Designing a minibinder against a DUF1659 domain-containing protein

The target is a DUF1659 domain-containing protein from Selenomonas sp., and the binder is a minibinder of 78 residues.

Target sequence: MVVIPQRSRADDDRAALLRYKGGFIMEAKKEDKTCALKLKCVKGQTESGRDVYTMLTFSHVNPEVADGDMFEVAGLIGRLQEMTVADVVRADSASLVAE
Starting binder sequence: QSEEEIEREMRRFRRNLKKNEDKLKKFIPSVDIKKAEELFRSFLKSGKSIDELIGLISLILDEEVGKELKKVLEEIFQ

The predicted pose of the binder on its target:
């Protein structure tokens, strides 16, 4: 039994979108990537017992590093200092430019 | 490793940490000396390479500020 696949509407819509983007096809890339590692730390409590937070921020970290390695370093930093780490945040930023 | 080797390495680490404490606090103001000692001791007991730890830190820290912190950590953990 031979089945002839039909072209999907999603494929047509994608092609039309690419033609619409002035010059018919436009690709973009990231430039000037930056990355910061931030640890949200408990620095104390209010009188009612609610946590008070502060951020321990390491700007200018390597944006090409995998999340697992970043998390491992965050864990090591957390173990070097007195505050409880409530959250680990990776903040990436980049410009988008035409190729 | 033997307990004698571990304690020799711990004495070296404490001296290096003391020398570099002010520099380290510039980046991690909340650093806790006792916790840093516990971390290093755990590395010695686990048999993990200090070079592997420094390598991971170096991979993360690639810019001018990161180079300074890397240098401080290398001095402490050597």
């Amino acid at each position: 039994m031979v089945v002839i696949p039909q072209r999907s509407r999603a494929d047509d819509d994608r092609a039309a979108l690419l033609r619409y983007k002035g010059g018919f096809i436009m690709e973009a890339k990231k430039e000037d990537k930056t990355c910061a590692l931030k640890l949200k730390c408990v620095k104390g409590q209010t009188e009612s017992g609610r946590d008070v937070y502060t951020m321990l921020t390491f700007s200018h970290v390597n944006p090409e590093v995998a999340d697992g390695d970043m998390f491992e370093v965050a864990g090591l930093i957390g173990r070097l200092q007195e505050m409880t780490v409530a959250d680990v945040v990776r903040a990436d930023s980049a410009s988008l430019v035409a190729e | 490793q033997s307990e004698e080797e571990i304690e020799r390495e711990m004495r070296r680490f404490r001296r290096n940490l003391k020398k570099n404490e002010d520099k380290l606090k510039k980046f991690i103001p909340s650093v806790d000396i006792k916790k840093a000692e516990e971390l290093f001791r755990s590395f010695l007991k686990s048999g993990k390479s200090i070079d592997e730890l420094i390598g991971l830190i170096s991979l993360i820290l690639d810019e001018e500020v990161g180079k300074e912190l890397k240098k401080v950590l290398e001095e402490i953990f050597q």

All structures here are computed, and every verdict on binding comes from scoring the interfaces in those predicted structures, not from measurement.

The first candidate carries two changes, L56F and V65S, on binder helices 3 and 4. It is expected to bind about as well as the starting design, which stays the current lead. F56 still packs against the target's D69, E72 and V73, as L56 did. S65 gains contact with the target's H60, which V65 only grazed, while the binder's L53 lets go of the target's L76. One nonpolar side chain replacing another at position 56 probably alters little.

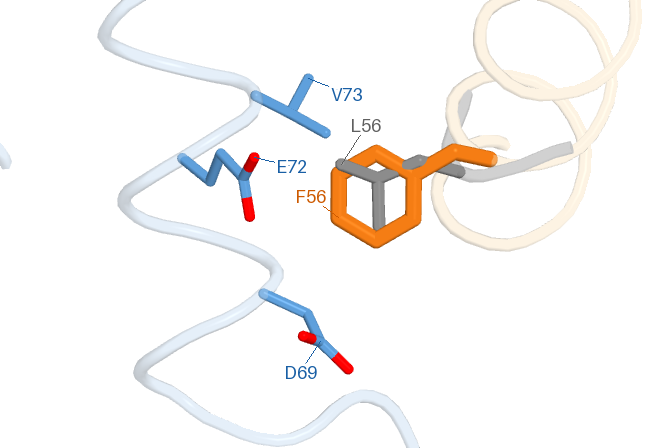
L56F on the binder, with the old side chain gray, the new one orange and the target's D69, E72 and V73 in blue. Throughout, dashed lines are the polar contacts of just the one model drawn; only those that persist from model to model count as bonds in the text.

The next candidate makes two loop changes, D32S and D62E. It is more likely to bind, by the model, and becomes the current lead. D32 shares a backbone-to-backbone hydrogen bond with the target's L80 but sits near the target's E82, also negative. S32 keeps that bond and loses the charge, which probably eases repulsion. E62 now forms a backbone-to-backbone hydrogen bond with the target's H60 and packs against it, where D62 had only slight contact. The two changes came together, so neither can claim the gain.

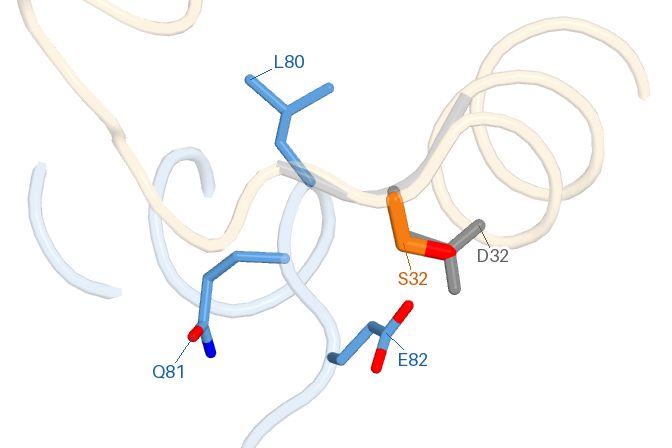
D32S on the binder, beside the target's L80, Q81 and E82.

E62T now swaps the loop's new glutamate for a smaller, uncharged threonine. This candidate is inferior by the score, and the current lead is kept. T62 retains both the backbone bond to the target's H60 and the packing there, so its own contacts don't explain the drop. Farther away, the binder's I57 loses the target's L76 and its F77 loses the target's L80, which may be part of the cost.

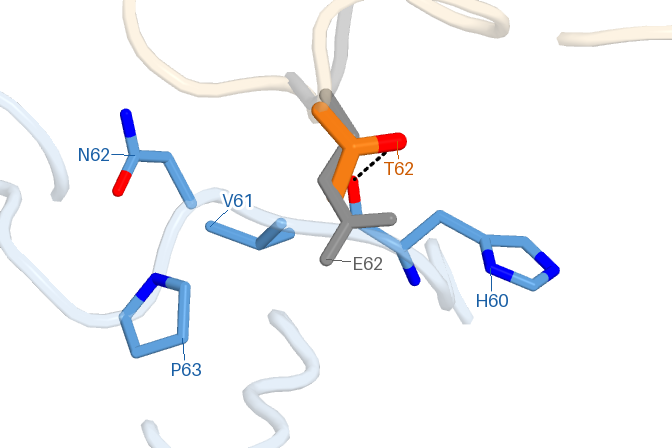
E62T on the binder, beside the target's H60, V61, N62 and P63.

Another paired candidate combines F27Q on helix 1 with A36R on helix 2. It is expected to be a far weaker binder, and the lead doesn't change. F27 lies at the edge of the target's L56 and F58, and A36 at the edge of the target's R79 and L80. With both changes, the model no longer settles on a reliable placement, so there are no new contacts to read. A polar side chain near L56 and F58, or a positive one near R79, could plausibly hurt, but the pair can't be separated.

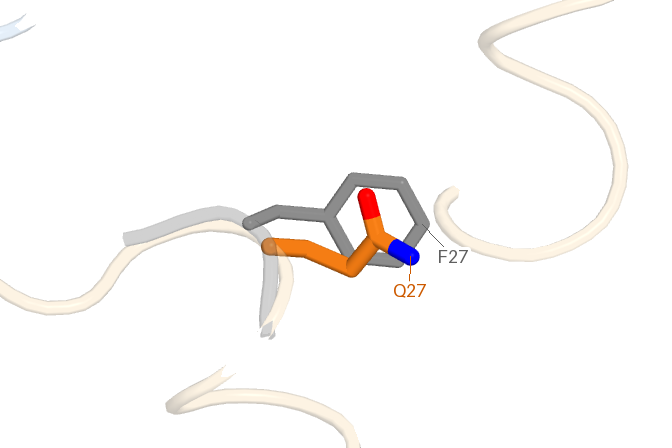
F27Q on the binder, with the variant laid onto the earlier design's pose; no target residue is close enough to be drawn.

S30Q lengthens a polar side chain in the loop before helix 2. The candidate ranks lower than the current lead, which remains in place. S30 has a side-chain hydrogen bond to the target's Q81 and a backbone-to-backbone one with the target's E82. Q30 has neither, and packs on the target's L56 instead. The binder's I28 also loses the target's I77 and Q81. The greater size of glutamine probably doesn't suit this spot, even though it is polar too.

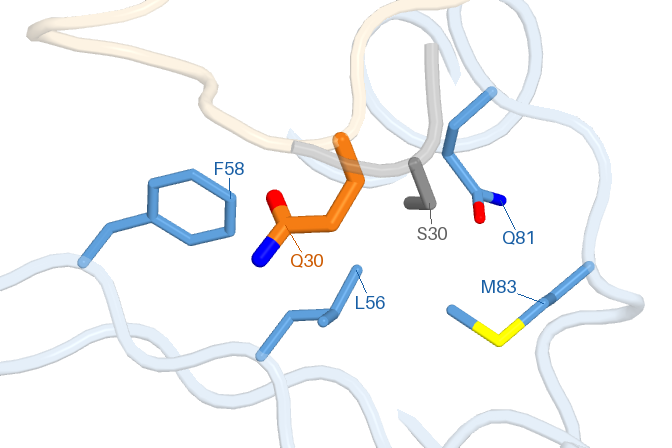
S30Q on the binder, beside the target's L56, F58, Q81 and M83.

I60K puts a positive charge on helix 3. It is expected to reduce affinity sharply, so the lead stands. I60 packs among the target's V61, V65, D69, M70 and V73, and its backbone bonds to that of the target's N62. K60 gains a salt bridge with D69 but keeps packing only on V65 and D69, and the backbone bond is gone. One salt bridge probably can't repay the loss of so much nonpolar contact.

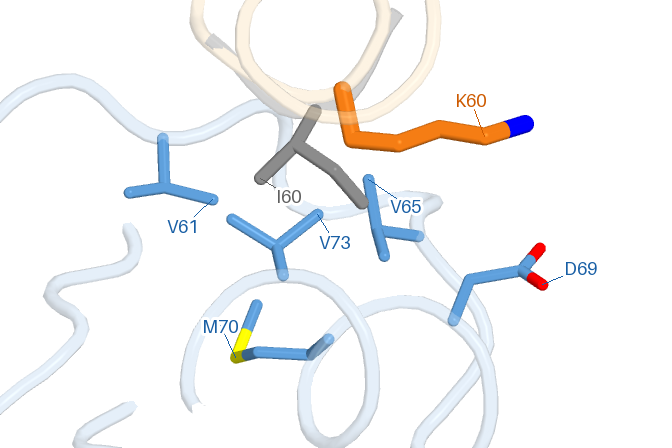
I60K on the binder, beside the target's V61, V65, D69, M70 and V73.

L59G and I60L are neighboring changes on helix 3. Together they give a candidate that ranks higher, and it becomes the current lead. L59 only skimmed the target's N62 and V65, and G59 has no steady contact at all. L60 still packs on the target's V61, V65, M70 and V73 and keeps the backbone bond to N62, giving up only D69. Leucine is as nonpolar as isoleucine, which fits the contacts it keeps, but they don't show where the gain comes from or which change brings it.

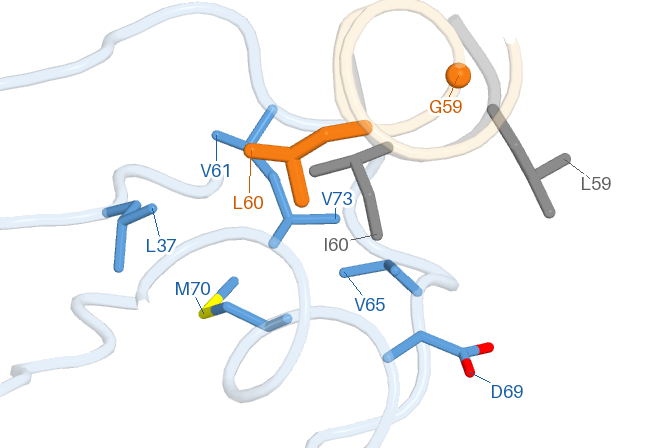
L59G and I60L on the binder, beside the target's L37, V61, V65, D69, M70 and V73.

V31E and E62D both fall in binder loops. The candidate carrying them is much less likely to bind, by the model, and is set aside. V31 makes light contact with the target's L80 and Q81, while E62 bonds through its backbone to the target's H60 and packs on it. After the changes the model finds no dependable pose. A negative charge at 31, not far from the target's E82, may be unwelcome, but the shorter acid at 62 could matter as well.

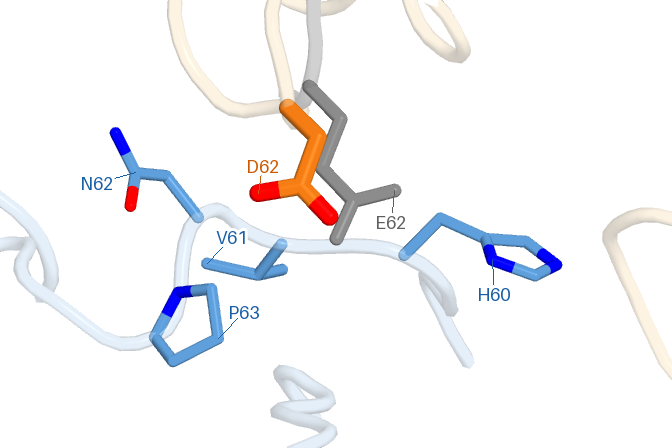
E62D on the binder, beside the target's H60, V61, N62 and P63.

S30G and S32D alter two nearby loop positions, the second restoring the starting residue. This candidate is inferior by the score, and the lead holds. G30 loses both of S30's hydrogen bonds, to the target's Q81 and E82. D32 keeps its backbone bond to the target's L80 but again brings a negative charge close to E82. Glycine has no side chain to bond with Q81, which probably contributes, though the two changes can't be told apart.

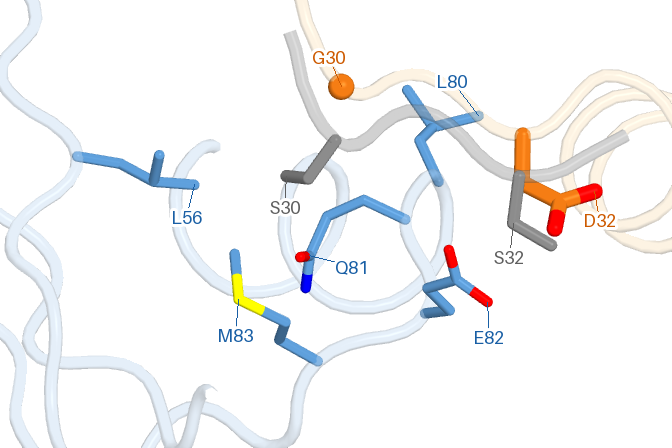
S30G and S32D on the binder, beside the target's L56, L80, Q81, E82 and M83.

E62A and V65N change the loop and the helix 4 position that both meet the target's H60. The candidate is expected to be a far weaker binder, so the current lead carries on. A62 keeps the backbone bond to H60 but not the packing, and N65 merely grazes H60 where V65 packed on it. Elsewhere, the binder's L56 loses the target's L76 and its L61 loses the target's V61. Less side-chain contact around H60 is a likely factor, with the blame shared between the two changes.

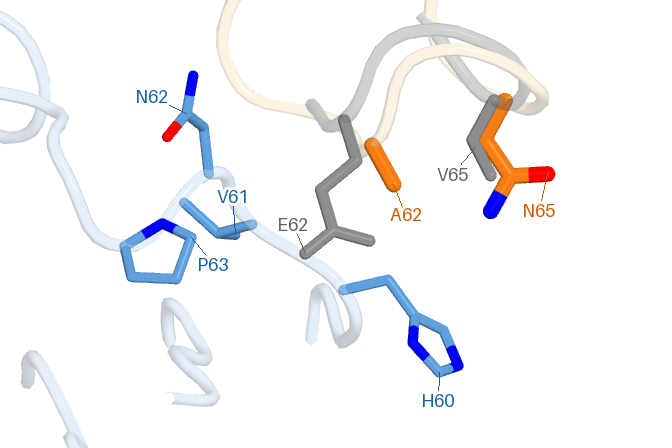
E62A and V65N on the binder, beside the target's H60, V61, N62 and P63.

V31F enlarges a nonpolar loop residue. The candidate ranks lower, and the lead is unchanged. F31 packs on the target's L80, which V31 only brushed, and the binder's L39 gains the target's L76 while its L56 loses it. On balance these contacts don't explain the result: a better-filled spot is no guarantee of a better prediction.

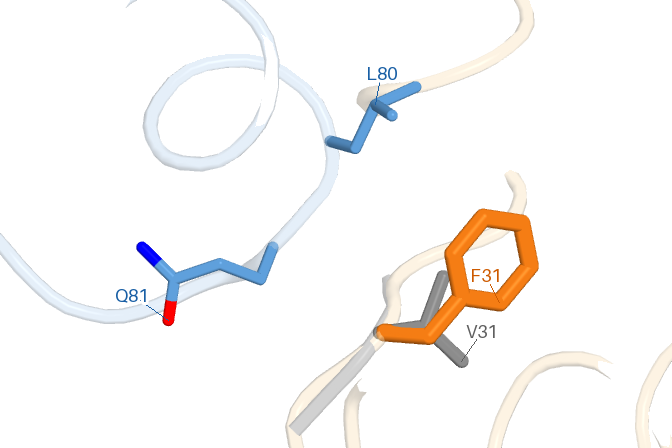
V31F on the binder, beside the target's L80 and Q81.

L61F places an aromatic ring in the loop after helix 3. This change is expected to enhance affinity, and the candidate becomes the current lead. L61 packs on the target's V61; F61 keeps that contact and adds the target's F58. The binder's I28 and P29 give up contacts with the target's F58 and L56 in exchange. The larger aromatic side chain probably suits a site that offers another aromatic residue.

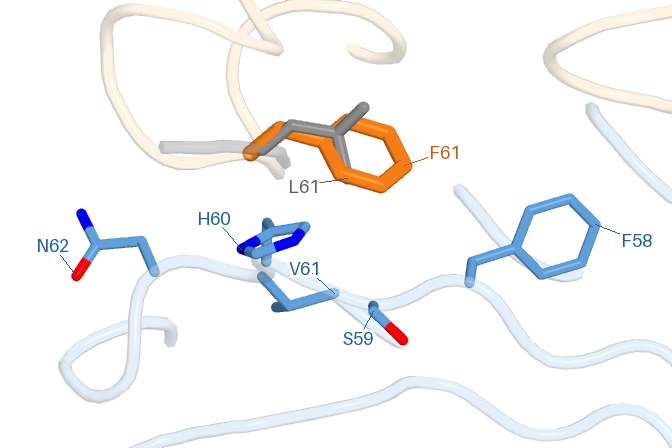
L61F on the binder, beside the target's F58, S59, H60, V61 and N62.

L56M trades one nonpolar side chain on helix 3 for another. By the score the candidate is level with the current lead, which is retained. M56 still packs on the target's L76, as L56 does, and adds the target's E72. The similar character of the two side chains probably explains the small effect.

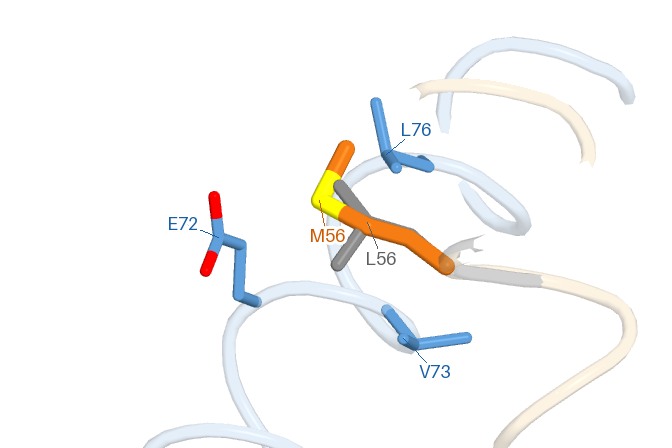
L56M on the binder, beside the target's E72, V73 and L76.

L60Y brings a ring with a hydroxyl group to helix 3. It is much less likely to bind, by the model, and the lead stays. Y60 keeps the target's V61, M70 and V73 and the backbone bond to N62, but trades V65 for L37. Meanwhile the binder's S30 loses its side-chain bond to the target's Q81. Tyrosine's greater size and polarity probably fit this nonpolar patch poorly.

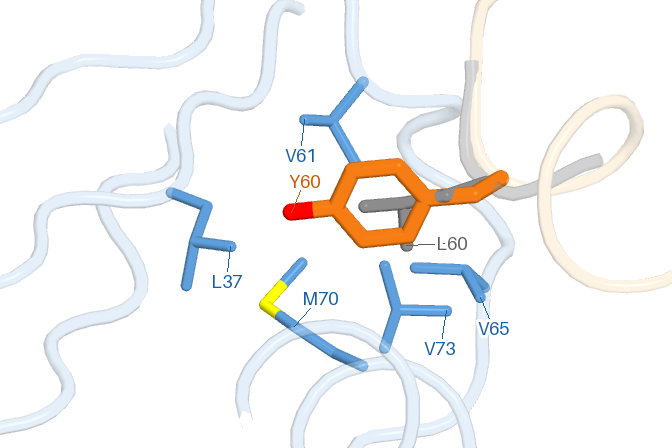
L60Y on the binder, beside the target's L37, V61, V65, M70 and V73.

I28E and E62V exchange a nonpolar loop residue for an acid and an acid for a nonpolar residue. The candidate is expected to be a weaker binder, and the lead is kept. I28 packs on the target's I77, L80 and Q81, whereas E28 touches only F58. V62 keeps its backbone bond to H60 but loses P63, and the binder's S30 loses both of its hydrogen bonds. A charge probably serves poorly beside I77 and L80, though E62V may share the cost.

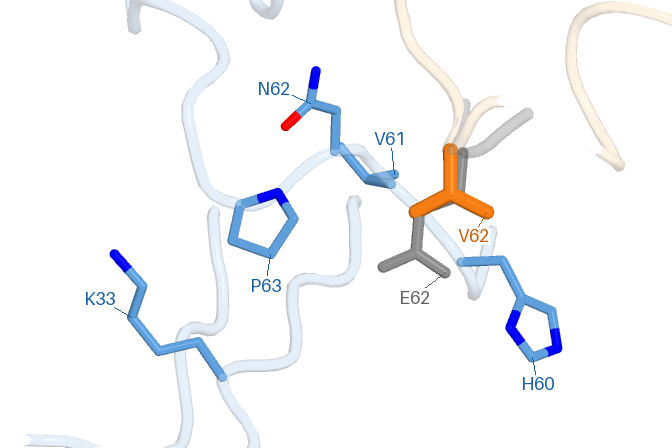
E62V on the binder, beside the target's K33, H60, V61, N62 and P63.

I57M and E62K pair a nonpolar swap on helix 3 with a charge reversal in the loop. The candidate ranks about level with the current lead, which is not replaced. M57 keeps the target's L76 and adds L80. K62 holds every contact E62 had: the backbone bond to H60 and the packing on H60 and P63. The sign of the charge at 62 therefore seems to matter little, unless I57M hides an effect.

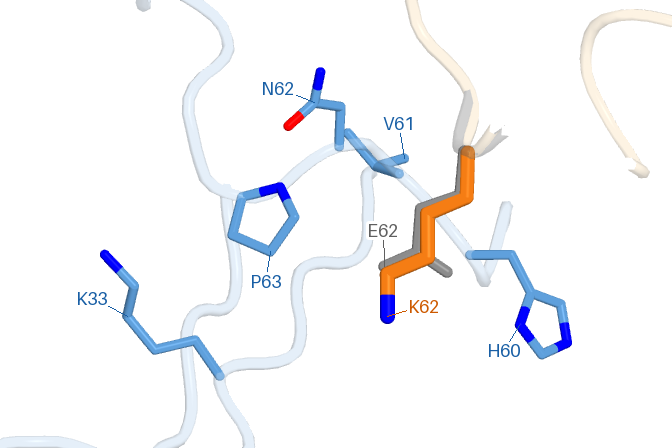
E62K on the binder, beside the target's K33, H60, V61, N62 and P63.

S30L and K35I make two polar positions nonpolar. The candidate is far inferior by the score, and the current lead stays. L30 loses both hydrogen bonds, to the target's Q81 and E82, and packs on the target's L56 and T57 instead. I35 moves from the target's L80 to Q81. A nonpolar side chain can't replace S30's bond to Q81, which is a likely part of the loss, but K35I may add to it.

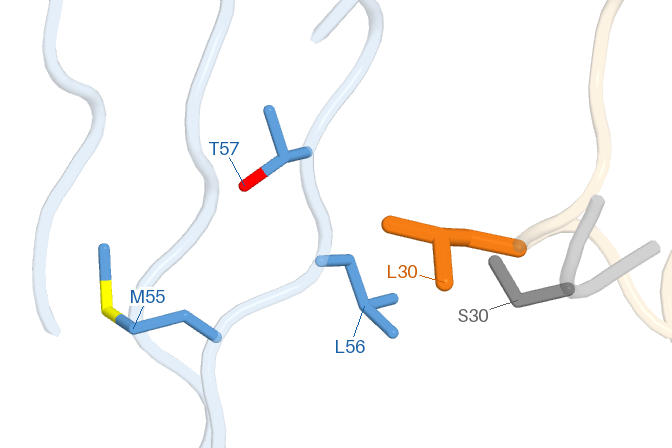
S30L on the binder, with the old binder laid onto the new pose, beside the target's M55, L56 and T57.

The overall best is therefore the candidate that gained L61F. It carries D32S, D62E, L59G, I60L and L61F, and is predicted to be a far stronger binder than the starting design.

Best binder sequence: QSEEEIEREMRRFRRNLKKNEDKLKKFIPSVSIKKAEELFRSFLKSGKSIDELIGLISGLFEEEVGKELKKVLEEIFQ

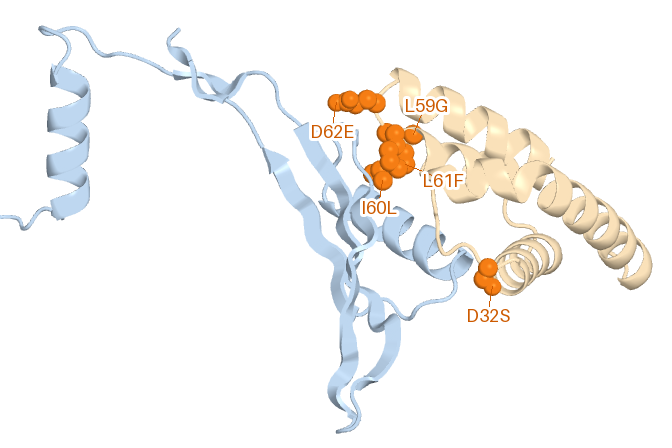
The whole complex, target pale blue and binder pale orange, with the side chains that differ from the start as orange spheres.

What this target wants, as far as the predictions favor anything, is a nonpolar helix 3 flanked by well-bonded loops. Binder position 60 is the clearest case: it needs a midsized nonpolar side chain, isoleucine or leucine, against the target's V61, V65, M70 and V73, and both lysine and tyrosine cost dearly. Position 61 favors phenylalanine, which reaches the target's F58 and V61. Position 56 accepts leucine or methionine near L76, and probably phenylalanine.

In the loop before helix 2, the predictions favor keeping S30, with its bonds to the target's Q81 and E82: glutamine does worse alone, and glycine and leucine do worse in pairs. Serine at 32 looks better than aspartate beside the negative E82, though it was never tested alone. Position 28 probably wants to stay nonpolar, and V31 is best left as it is, since phenylalanine lowers the ranking and glutamate came with a large loss in a pair.

Position 62 meets the target's H60. Glutamate is the safest choice and lysine seems tolerated, while threonine is worse; aspartate, alanine and valine did poorly only alongside other changes. Above all, avoid charge or extra bulk at position 60, negative charge near E82, and any swap at 30 that gives up its hydrogen bonds.